Mutating an antibody Fv against a VapC family toxin

The target, a type II toxin-antitoxin system VapC family toxin from a Deltaproteobacteria bacterium: MDRRVTSRWLFDTSVYVAVLRDEAFAREFRPRYLRDIPHTHFSSVVAQELLAGARTPRHERQAGALYEPFERARRFVTPSHRVWKETGTLLAALARKQPRLRSKLARGFLNDVLIALSARGIGAAVVTRNGEDFRLIQQFRTFGLDVI

The starting antibody: VH: DVQLQESGPSLVKPSQTLSLTCSVTGDSLSNFFWSWIRKFPGNRLEYMGYVTYSGSALYNPSLKSRISITRDTSKNQYYLDLNSVTTEDTATYYCANMSADYWGQGTLVTVSA VL: DIVLTQSPATLSVTPGNSVSLSCRASQSVEDFLHWYQQKSHESPRLLIKFASESASGIPSRFSGSGSGTDFTLSINSVETEDFGMYFCQQSDQFPPTFGGGTKLEIK

Predicted complex (target, then binder):
């Protein structure tokens, strides 16, 4: 897979949660989703976050409806060994540069780093509603980032 | 198949705002993120920043908030505004996609009184 | 910002001979290092991406190697159309930065 950032997308969990929880957002986002879906990949990290947040069988079915088409299309992205190693290095560098952020790093920032570095490895741009965390990651490694 | 074409003035006075347009044809701005890169006399290249399809942007810190990159998806165009120019901003300005795989032909902008 | 130092600044070569151009990064950029050619009055053209991957339509006489901080662009059997400027560029950290270039000229 070509790693140059071109026409590939990786939506983070915040986008999918908003699609499920915010009807106005879902209606407004739908034209973009339909346009972009042929070039969109799905992160295994995002799938696990959606499933971990599913409190009912209905929530689980909703999560499945989002990611299962990408499994069938073989457009799932799973963090490689290299991505896991780079994640550790990045978290250590951030903790050294900004020590007061260590509690934030312990509260799941790990997943944002895994998502960003996975996108970087396949030349996909991350699409997110939560730009702050991803902008912090961009201080250490480039990746495409579209904050919506 | 993607074509990028810069347009705008070739001469700008010091302290004014340099404004350029990039027109994209062949494919659409929805194919991603679009950048400006400039080449100074003496062959030094500088990546200025990029704008996304959604309008968010990331700028080279060297431009110290003088830079704005915006887009108009309905016209398939994106724009550079560089404020408070000096003679040191004289350069050939290129539009390009974010990764600089595709470049426009470039436009020389001279900043002179 | 990551500084890329290219050497030599100018390289004179007789067509048919092979050359190597050097790019050194101030810190590791892994393999996020790319090579561009720019001929007079033309826009830059991507030659090599990710240290060693040939861009689409690039002649096989161009090849790249290296990782980390030390990178090489090799041109096997230089042709007259190859004369011009060569730049390396890193995309590991924002802002992407370019080397100062190597001018390849006829001996």
């Amino acid at each position: 897979m070509d790693r140059r950032v071109t026409s590939r997308w990786l939506f983070d969990t915040s986008v999918y949660v908003a699609v499920l929880r915010d009807e106005a957002f879902a209606r407004e986002f739908r034209p973009r989703y339909l346009r972009d879906i042929p070039h969109t990949h799905f992160s295994s990290v995002v799938a696990q976050e959606l499933l971990a947040g599913a409190r009912t069988p209905r929530h689980e079915r909703q999560a499945g409806a989002l990611y299962e088409p990408f499994e069938r299309a073989r457009r799932f992205v799973t963090p490689s060994h290299r991505v896991w190693k780079e994640t550790g290095t990045l978290l250590a560098a951030l903790a050294r540069k900004q020590p007061r952020l260590r509690s934030k790093l312990a509260r799941g920032f790990l997943n944002d780093v895994l998502i960003a570095l996975s996108a970087r490895g396949i030349g996909a741009a991350v699409v997110t509603r939560n730009g702050e965390d991803f902008r912090l990651i961009q201080q250490f490694r480039t990746f495409g980032l579209d904050v919506i | 198949d993607v074509q990028l074409q810069e347009s705008g003035p070739s001469l700008v006075k010091p302290s004014q705002t340099l404004s350029l347009t990039c027109s994209v044809t062949g494919d659409s701005l929805s194919n991603f993120f679009w950048s400006w890169i400039r080449k100074f006399p003496g062959n030094r290249l500088e990546y200025m920043g990029y704008v996304t399809y959604s309008g968010s942007a990331l700028y080279n810190p060297s431009l110290k908030s003088r830079i704005s990159i915006t887009r108009d998806t309905s016209k398939n165009q994106y724009y550079l505004d560089l404020n408070s120019v000096t003679t040191e901003d004289t350069a050939t300005y290129y539009c390009a996609n974010m990764s600089a795989d595709y470049w426009g032909q470039g436009t020389l902008v001279t900043v002179s009184a | 910002d990551i500084v890329l130092t290219q050497s030599p600044a100018t390289l004179s070569v007789t067509p048919g001979n092979s050359v190597s151009l050097s790019c050194r990064a101030s810190q590791s950029v892994e393999d996020f290092l790319h090579w561009y050619q720019q001929k007079s009055h033309e826009s830059p053209r991507l030659l090599i991406k990710f240290a060693s991957e040939s861009a689409s339509g690039i002649p096989s006489r161009f090849s790249g190697s290296g990782s980390g901080t030390d990178f090489t662009l090799s041109i096997n059997s230089v042709e007259t159309e190859d004369f011009g400027m060569y730049f390396c560029q890193q995309s590991d950290q924002f802002p992407p930065t370019f080397g100062g270039g190597t001018k390849l000229e006829i001996k």

Antibody residues are marked heavy or light, and each chain is numbered sequentially. Both antibody chains meet the target's N-terminal loop, D2 to S7. The heavy chain also covers target strand residues W9, A125, L145 and D146 and reaches helical Q138, while light-chain acids face target R3, R82, R120 and R141. All structures and binding effects here are computed, not measured.

1. What does heavy S54K do? Prediction: Predicted affinity falls sharply. The serine, in CDR-H2, hydrogen-bonds to target R32 and D146, whereas the lysine variant cannot be placed reliably. A long, positive side chain probably fits poorly beside that arginine.

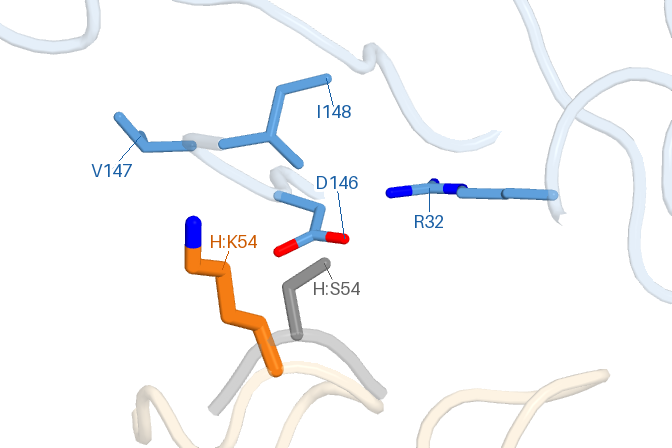
Heavy S54K near target R32, D146, V147 and I148, with the old side chain gray, the new orange and the target blue. Each close-up shows one of several predicted models, with close polar atoms joined by dashes; the text goes by what most predictions agree on, which may be fewer bonds.

2. How does light S91R + F94Y fare? Prediction: The pair lowers predicted affinity. Light R91 keeps the backbone hydrogen bond to target T142, and light Y94 rests more fully against that threonine. Elsewhere, heavy S99 and D101 lose their bonds to target R4, which may outweigh the added packing.

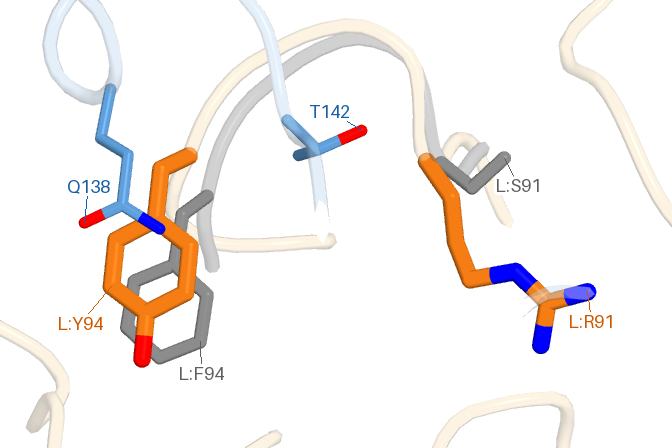
Light S91R + F94Y with target Q138 and T142.

3. What follows from heavy N31S? Prediction: Predicted affinity is about unchanged. Packing against target S7 gives way to a hydrogen bond between the backbones, apparently an even trade. The starting antibody remains the best design so far.

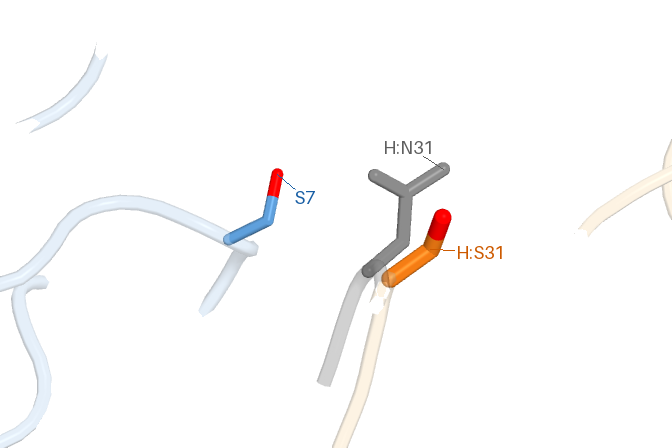
Heavy N31S beside target S7.

4. What happens with light F32W? Prediction: Predicted affinity rises, and the mutation is carried forward. In CDR-L1, phenylalanine lies against target R120, while tryptophan reaches target R3 too. Its broader, electron-rich ring plausibly suits these flat, positive arginine groups.

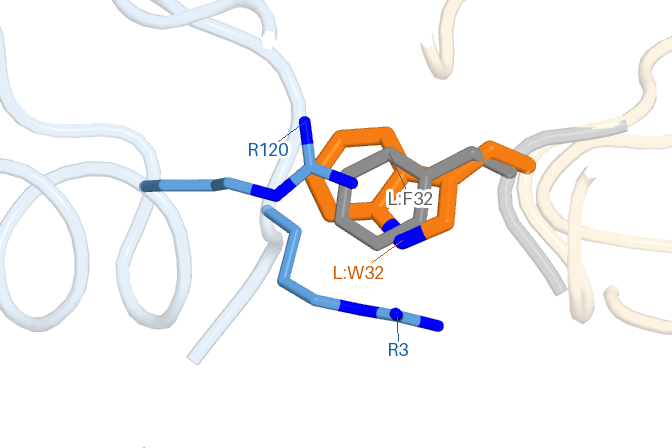
Light F32W with target R3 and R120.

5. What comes of adding heavy T52A + Y53P? Prediction: Predicted affinity rises again, and both join the best design so far. Heavy A52 gives up threonine's hydrogen bond to target D146 but stays against it. Heavy P53 trades tyrosine's contact with target R32 for W9 and D146, and heavy S54 gains a bond to the target V147 backbone. Compact residues may seat CDR-H2 better on the strands, though neither mutation can be credited alone.

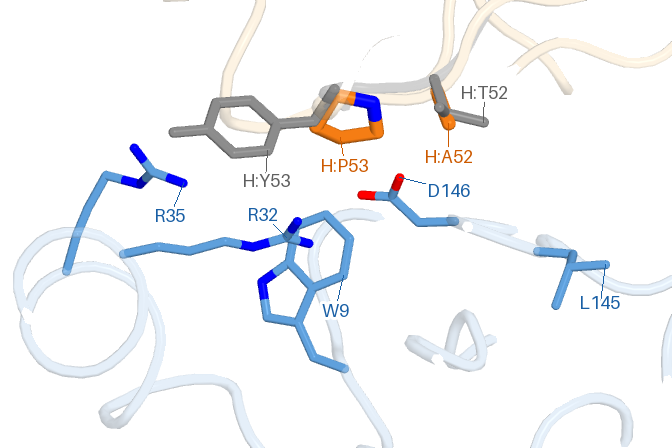
Heavy T52A + Y53P with target W9, R32 and D146.

6. How does heavy N31Y + light E53K compare? Prediction: Predicted affinity falls. Tyrosine settles against target R35, which asparagine only grazed, but light K53 loses glutamate's marginal contact with target R3. Positive charge may be unwelcome near that arginine.

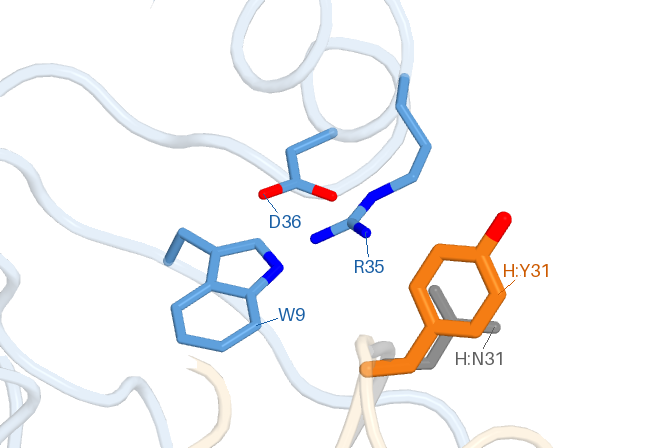
Heavy N31Y with target W9, R35 and D36.

7. What does heavy S54D + L58W do? Prediction: Predicted affinity falls steeply. Beforehand, heavy S54 hydrogen-bonds to target D146 and V147, and heavy L58 skims target Q138. The variant has no dependable modelled arrangement. Aspartate could repel target D146, but the bulky tryptophan may share responsibility.

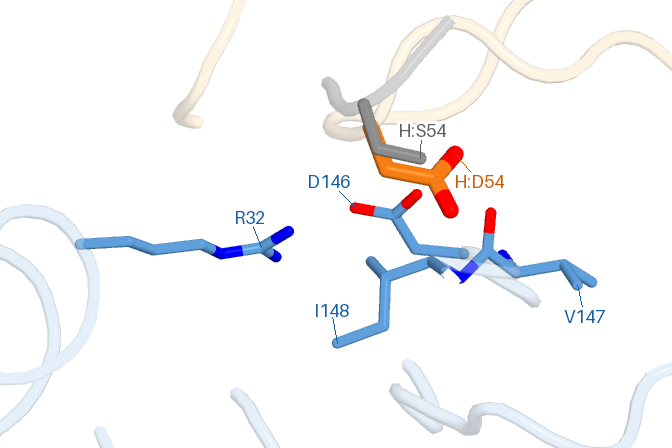
Heavy S54D laid onto the earlier design's pose, near target R32, D146, V147 and I148.

8. What about light Q93E? Prediction: Predicted affinity holds roughly level, and the mutation is not kept. Both side chains only brush the target around F140 and T142, so the new charge seems to find no useful partner.

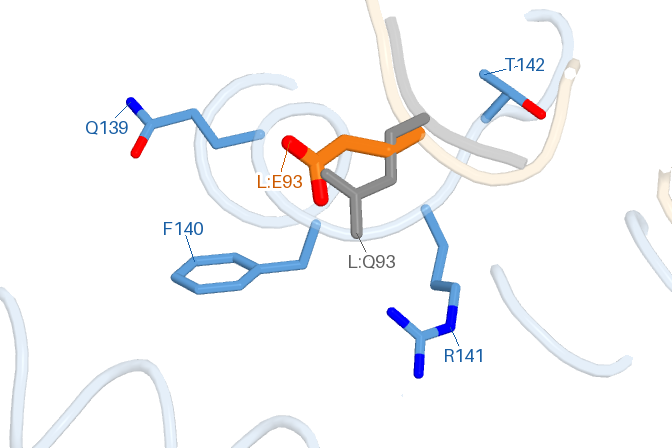
Light Q93E beside target Q139 to T142.

9. How does heavy D101F + light F50V fare? Prediction: There is a large fall in predicted affinity. Heavy D101 forms a salt bridge with target R4, and light F50 lies against target R3 and R4. Neither replacement keeps a lasting contact. Stripping both charge pairing and aromatic cover from this loop probably explains the loss.

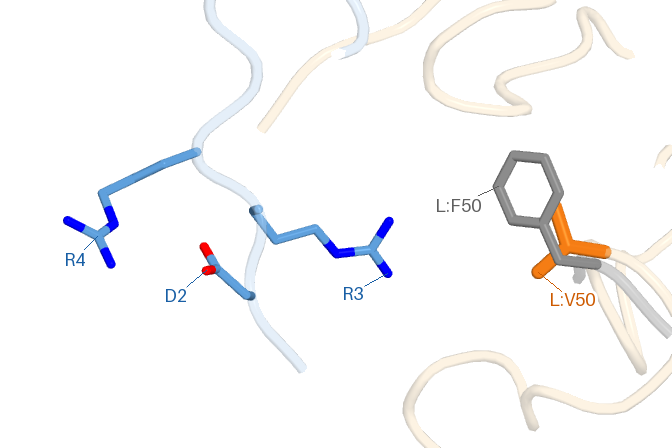
Light F50V with target D2, R3 and R4.

10. What follows from heavy M98W? Prediction: Predicted affinity hardly moves, so methionine stays. This CDR-H3 position keeps target G144 and exchanges V5 for F143, while heavy S99 lets go of target R4. The ring appears to redistribute contacts without a net benefit.

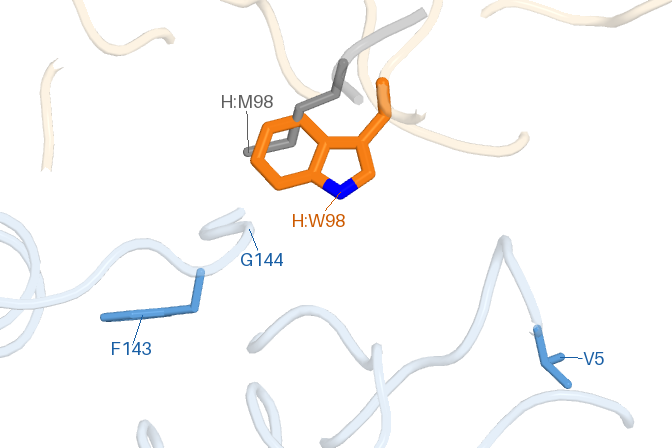
Heavy M98W with target V5, F143 and G144.

11. What happens with heavy F33W + light D92L? Prediction: Predicted affinity falls a long way. Heavy W33 keeps most of phenylalanine's packing, losing target G144 but bonding to the L145 backbone. Light L92 retains the backbone hydrogen bonds but cannot form aspartate's salt bridges to target R120 and R141. The lost charge is a plausible cause, though it is not tested alone.

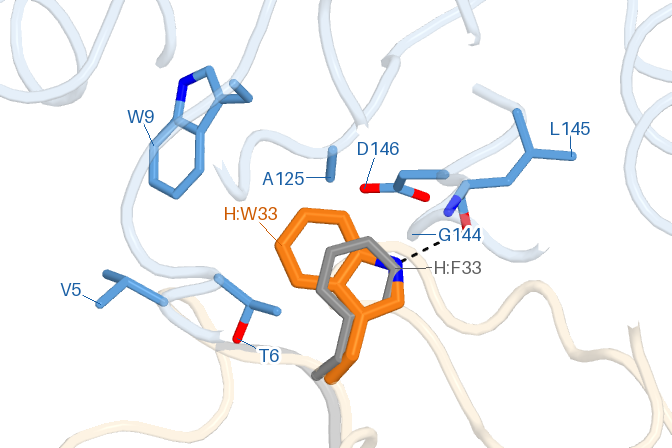
Heavy F33W with target W9, A125 and G144 to D146.

12. What comes of heavy F32W + Y50D? Prediction: The pair sharply lowers predicted affinity. Heavy W32 spreads beyond target S7 to D2, R8, W9 and A125, but heavy D50 loses tyrosine's hydrogen bond to target Q138. Heavy F33 and P53 also leave target D146, suggesting that the new packing cannot offset disruption nearby.

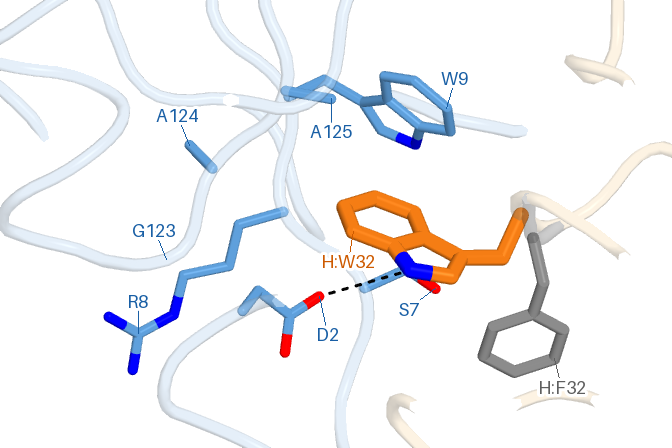
Heavy F32W with target D2, S7, R8, W9 and A125.

13. How does heavy L58K + S99R compare? Prediction: Predicted affinity falls. Lysine meets target Q138 more fully than leucine does, but arginine replaces serine's hydrogen bonds to target R4 and V5 with packing against T6. A small side chain may fit this loop better.

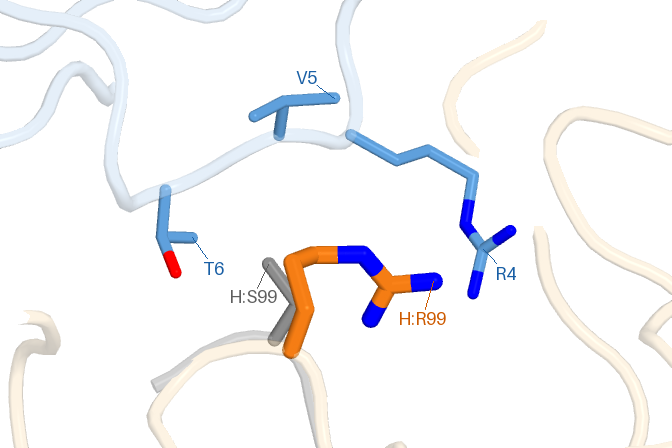
Heavy S99R with target R4, V5 and T6.

14. What does heavy L58E do? Prediction: It lowers predicted affinity. Where leucine only grazes target Q138, glutamate makes a salt bridge with target R135, so the local contacts do not explain the result. The cost may lie at target R4, which loses packing from heavy S99 and a hydrogen bond from light Y36.

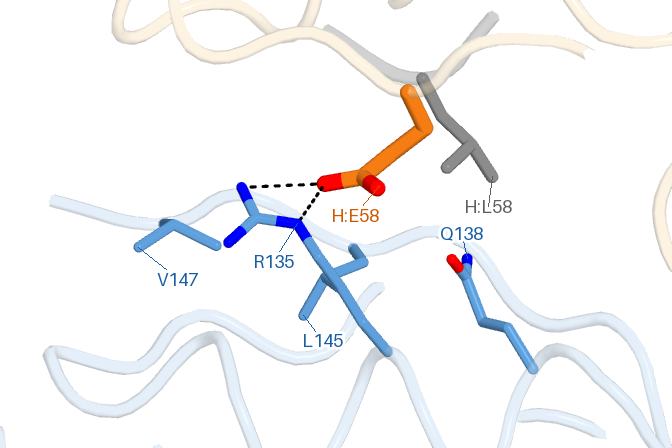
Heavy L58E with target R135 and Q138.

15. What about light D31N + Q93A? Prediction: Predicted affinity falls. Neutral light N31 gives up the salt bridge to target R3, while light A93, like glutamine, stays at the fringe of target F140 to T142. The missing bridge seems the likelier cause, but the pair cannot settle that.

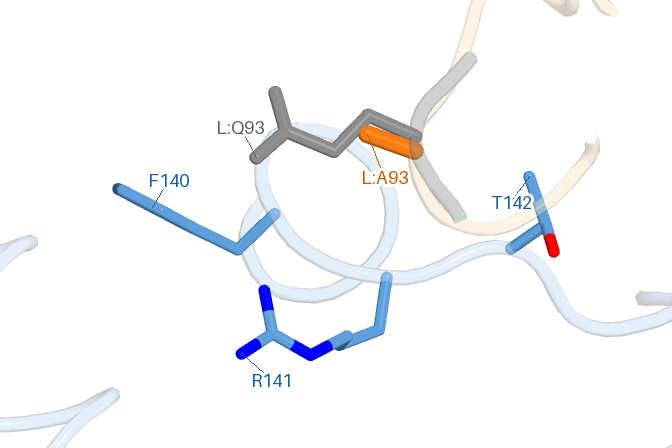
Light Q93A with target F140, R141 and T142.

16. What follows from heavy Y50L? Prediction: Predicted affinity falls steeply. Leucine lacks tyrosine's reach and hydroxyl, and the hydrogen bond to target Q138 disappears. Heavy F33 also loses target W9, so the tyrosine may support neighbouring packing as well.

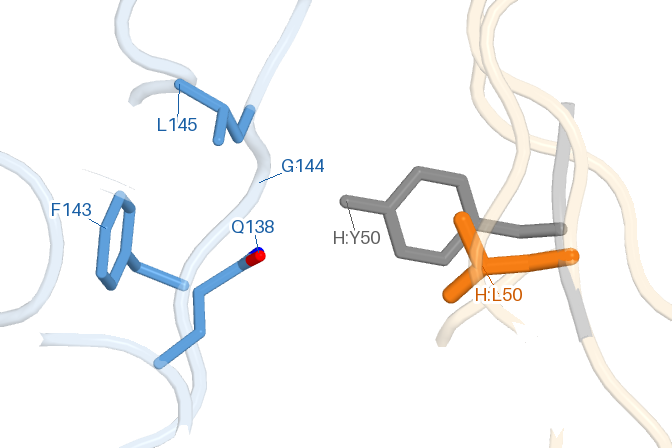
Heavy Y50L with target Q138 and F143 to L145.

17. How does heavy Y50L + light S91Y fare? Prediction: Predicted affinity falls far below that of the best design so far. Light Y91 keeps the backbone bond to target T142 and adds packing there, but heavy L50 again loses target Q138. Given round 16, the leucine alone could account for the fall.

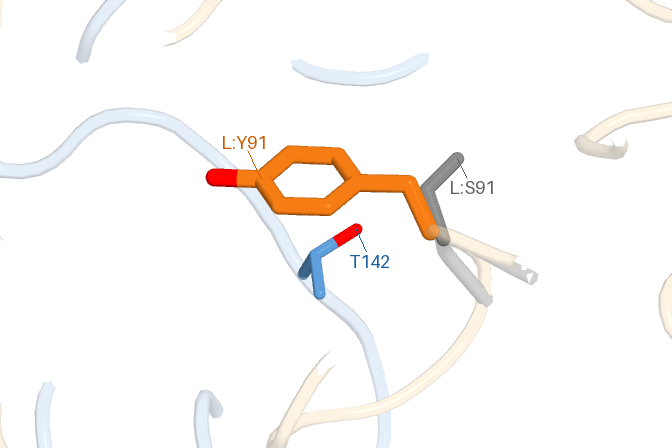
Light S91Y beside target T142.

The best design overall comes from round 5 and carries light F32W with heavy T52A + Y53P. Its predicted affinity is far above that of the starting antibody, and its interface is modelled with confidence.

Its sequence: VH: DVQLQESGPSLVKPSQTLSLTCSVTGDSLSNFFWSWIRKFPGNRLEYMGYVAPSGSALYNPSLKSRISITRDTSKNQYYLDLNSVTTEDTATYYCANMSADYWGQGTLVTVSA VL: DIVLTQSPATLSVTPGNSVSLSCRASQSVEDWLHWYQQKSHESPRLLIKFASESASGIPSRFSGSGSGTDFTLSINSVETEDFGMYFCQQSDQFPPTFGGGTKLEIK

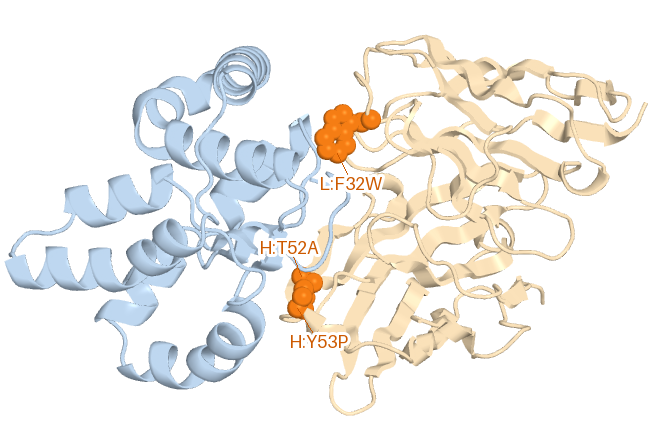
The final complex, with the target pale blue, the antibody pale orange and the side chains changed from the start as orange spheres.

Around target R3, R4, R120 and R141, the predictions favor acids combined with aromatic rings. Tryptophan at light 32 helps on its own. Light D31, F50 and D92 and heavy D101 look worth keeping, as does the small heavy S99, although their evidence comes from paired mutations. Light H34 and Y36, never varied, add hydrogen bonds to target R4.

Along target W9 and G144 to V147, the predictions favor heavy F33 for packing, the compact heavy A52 and P53 together, and a small hydrogen-bonding serine at heavy 54. Tyrosine is preferred at heavy 50, facing target Q138. The same predictions argue against charge at heavy 54, leucine or aspartate at heavy 50, and gaining a peripheral contact at the expense of those around target R4.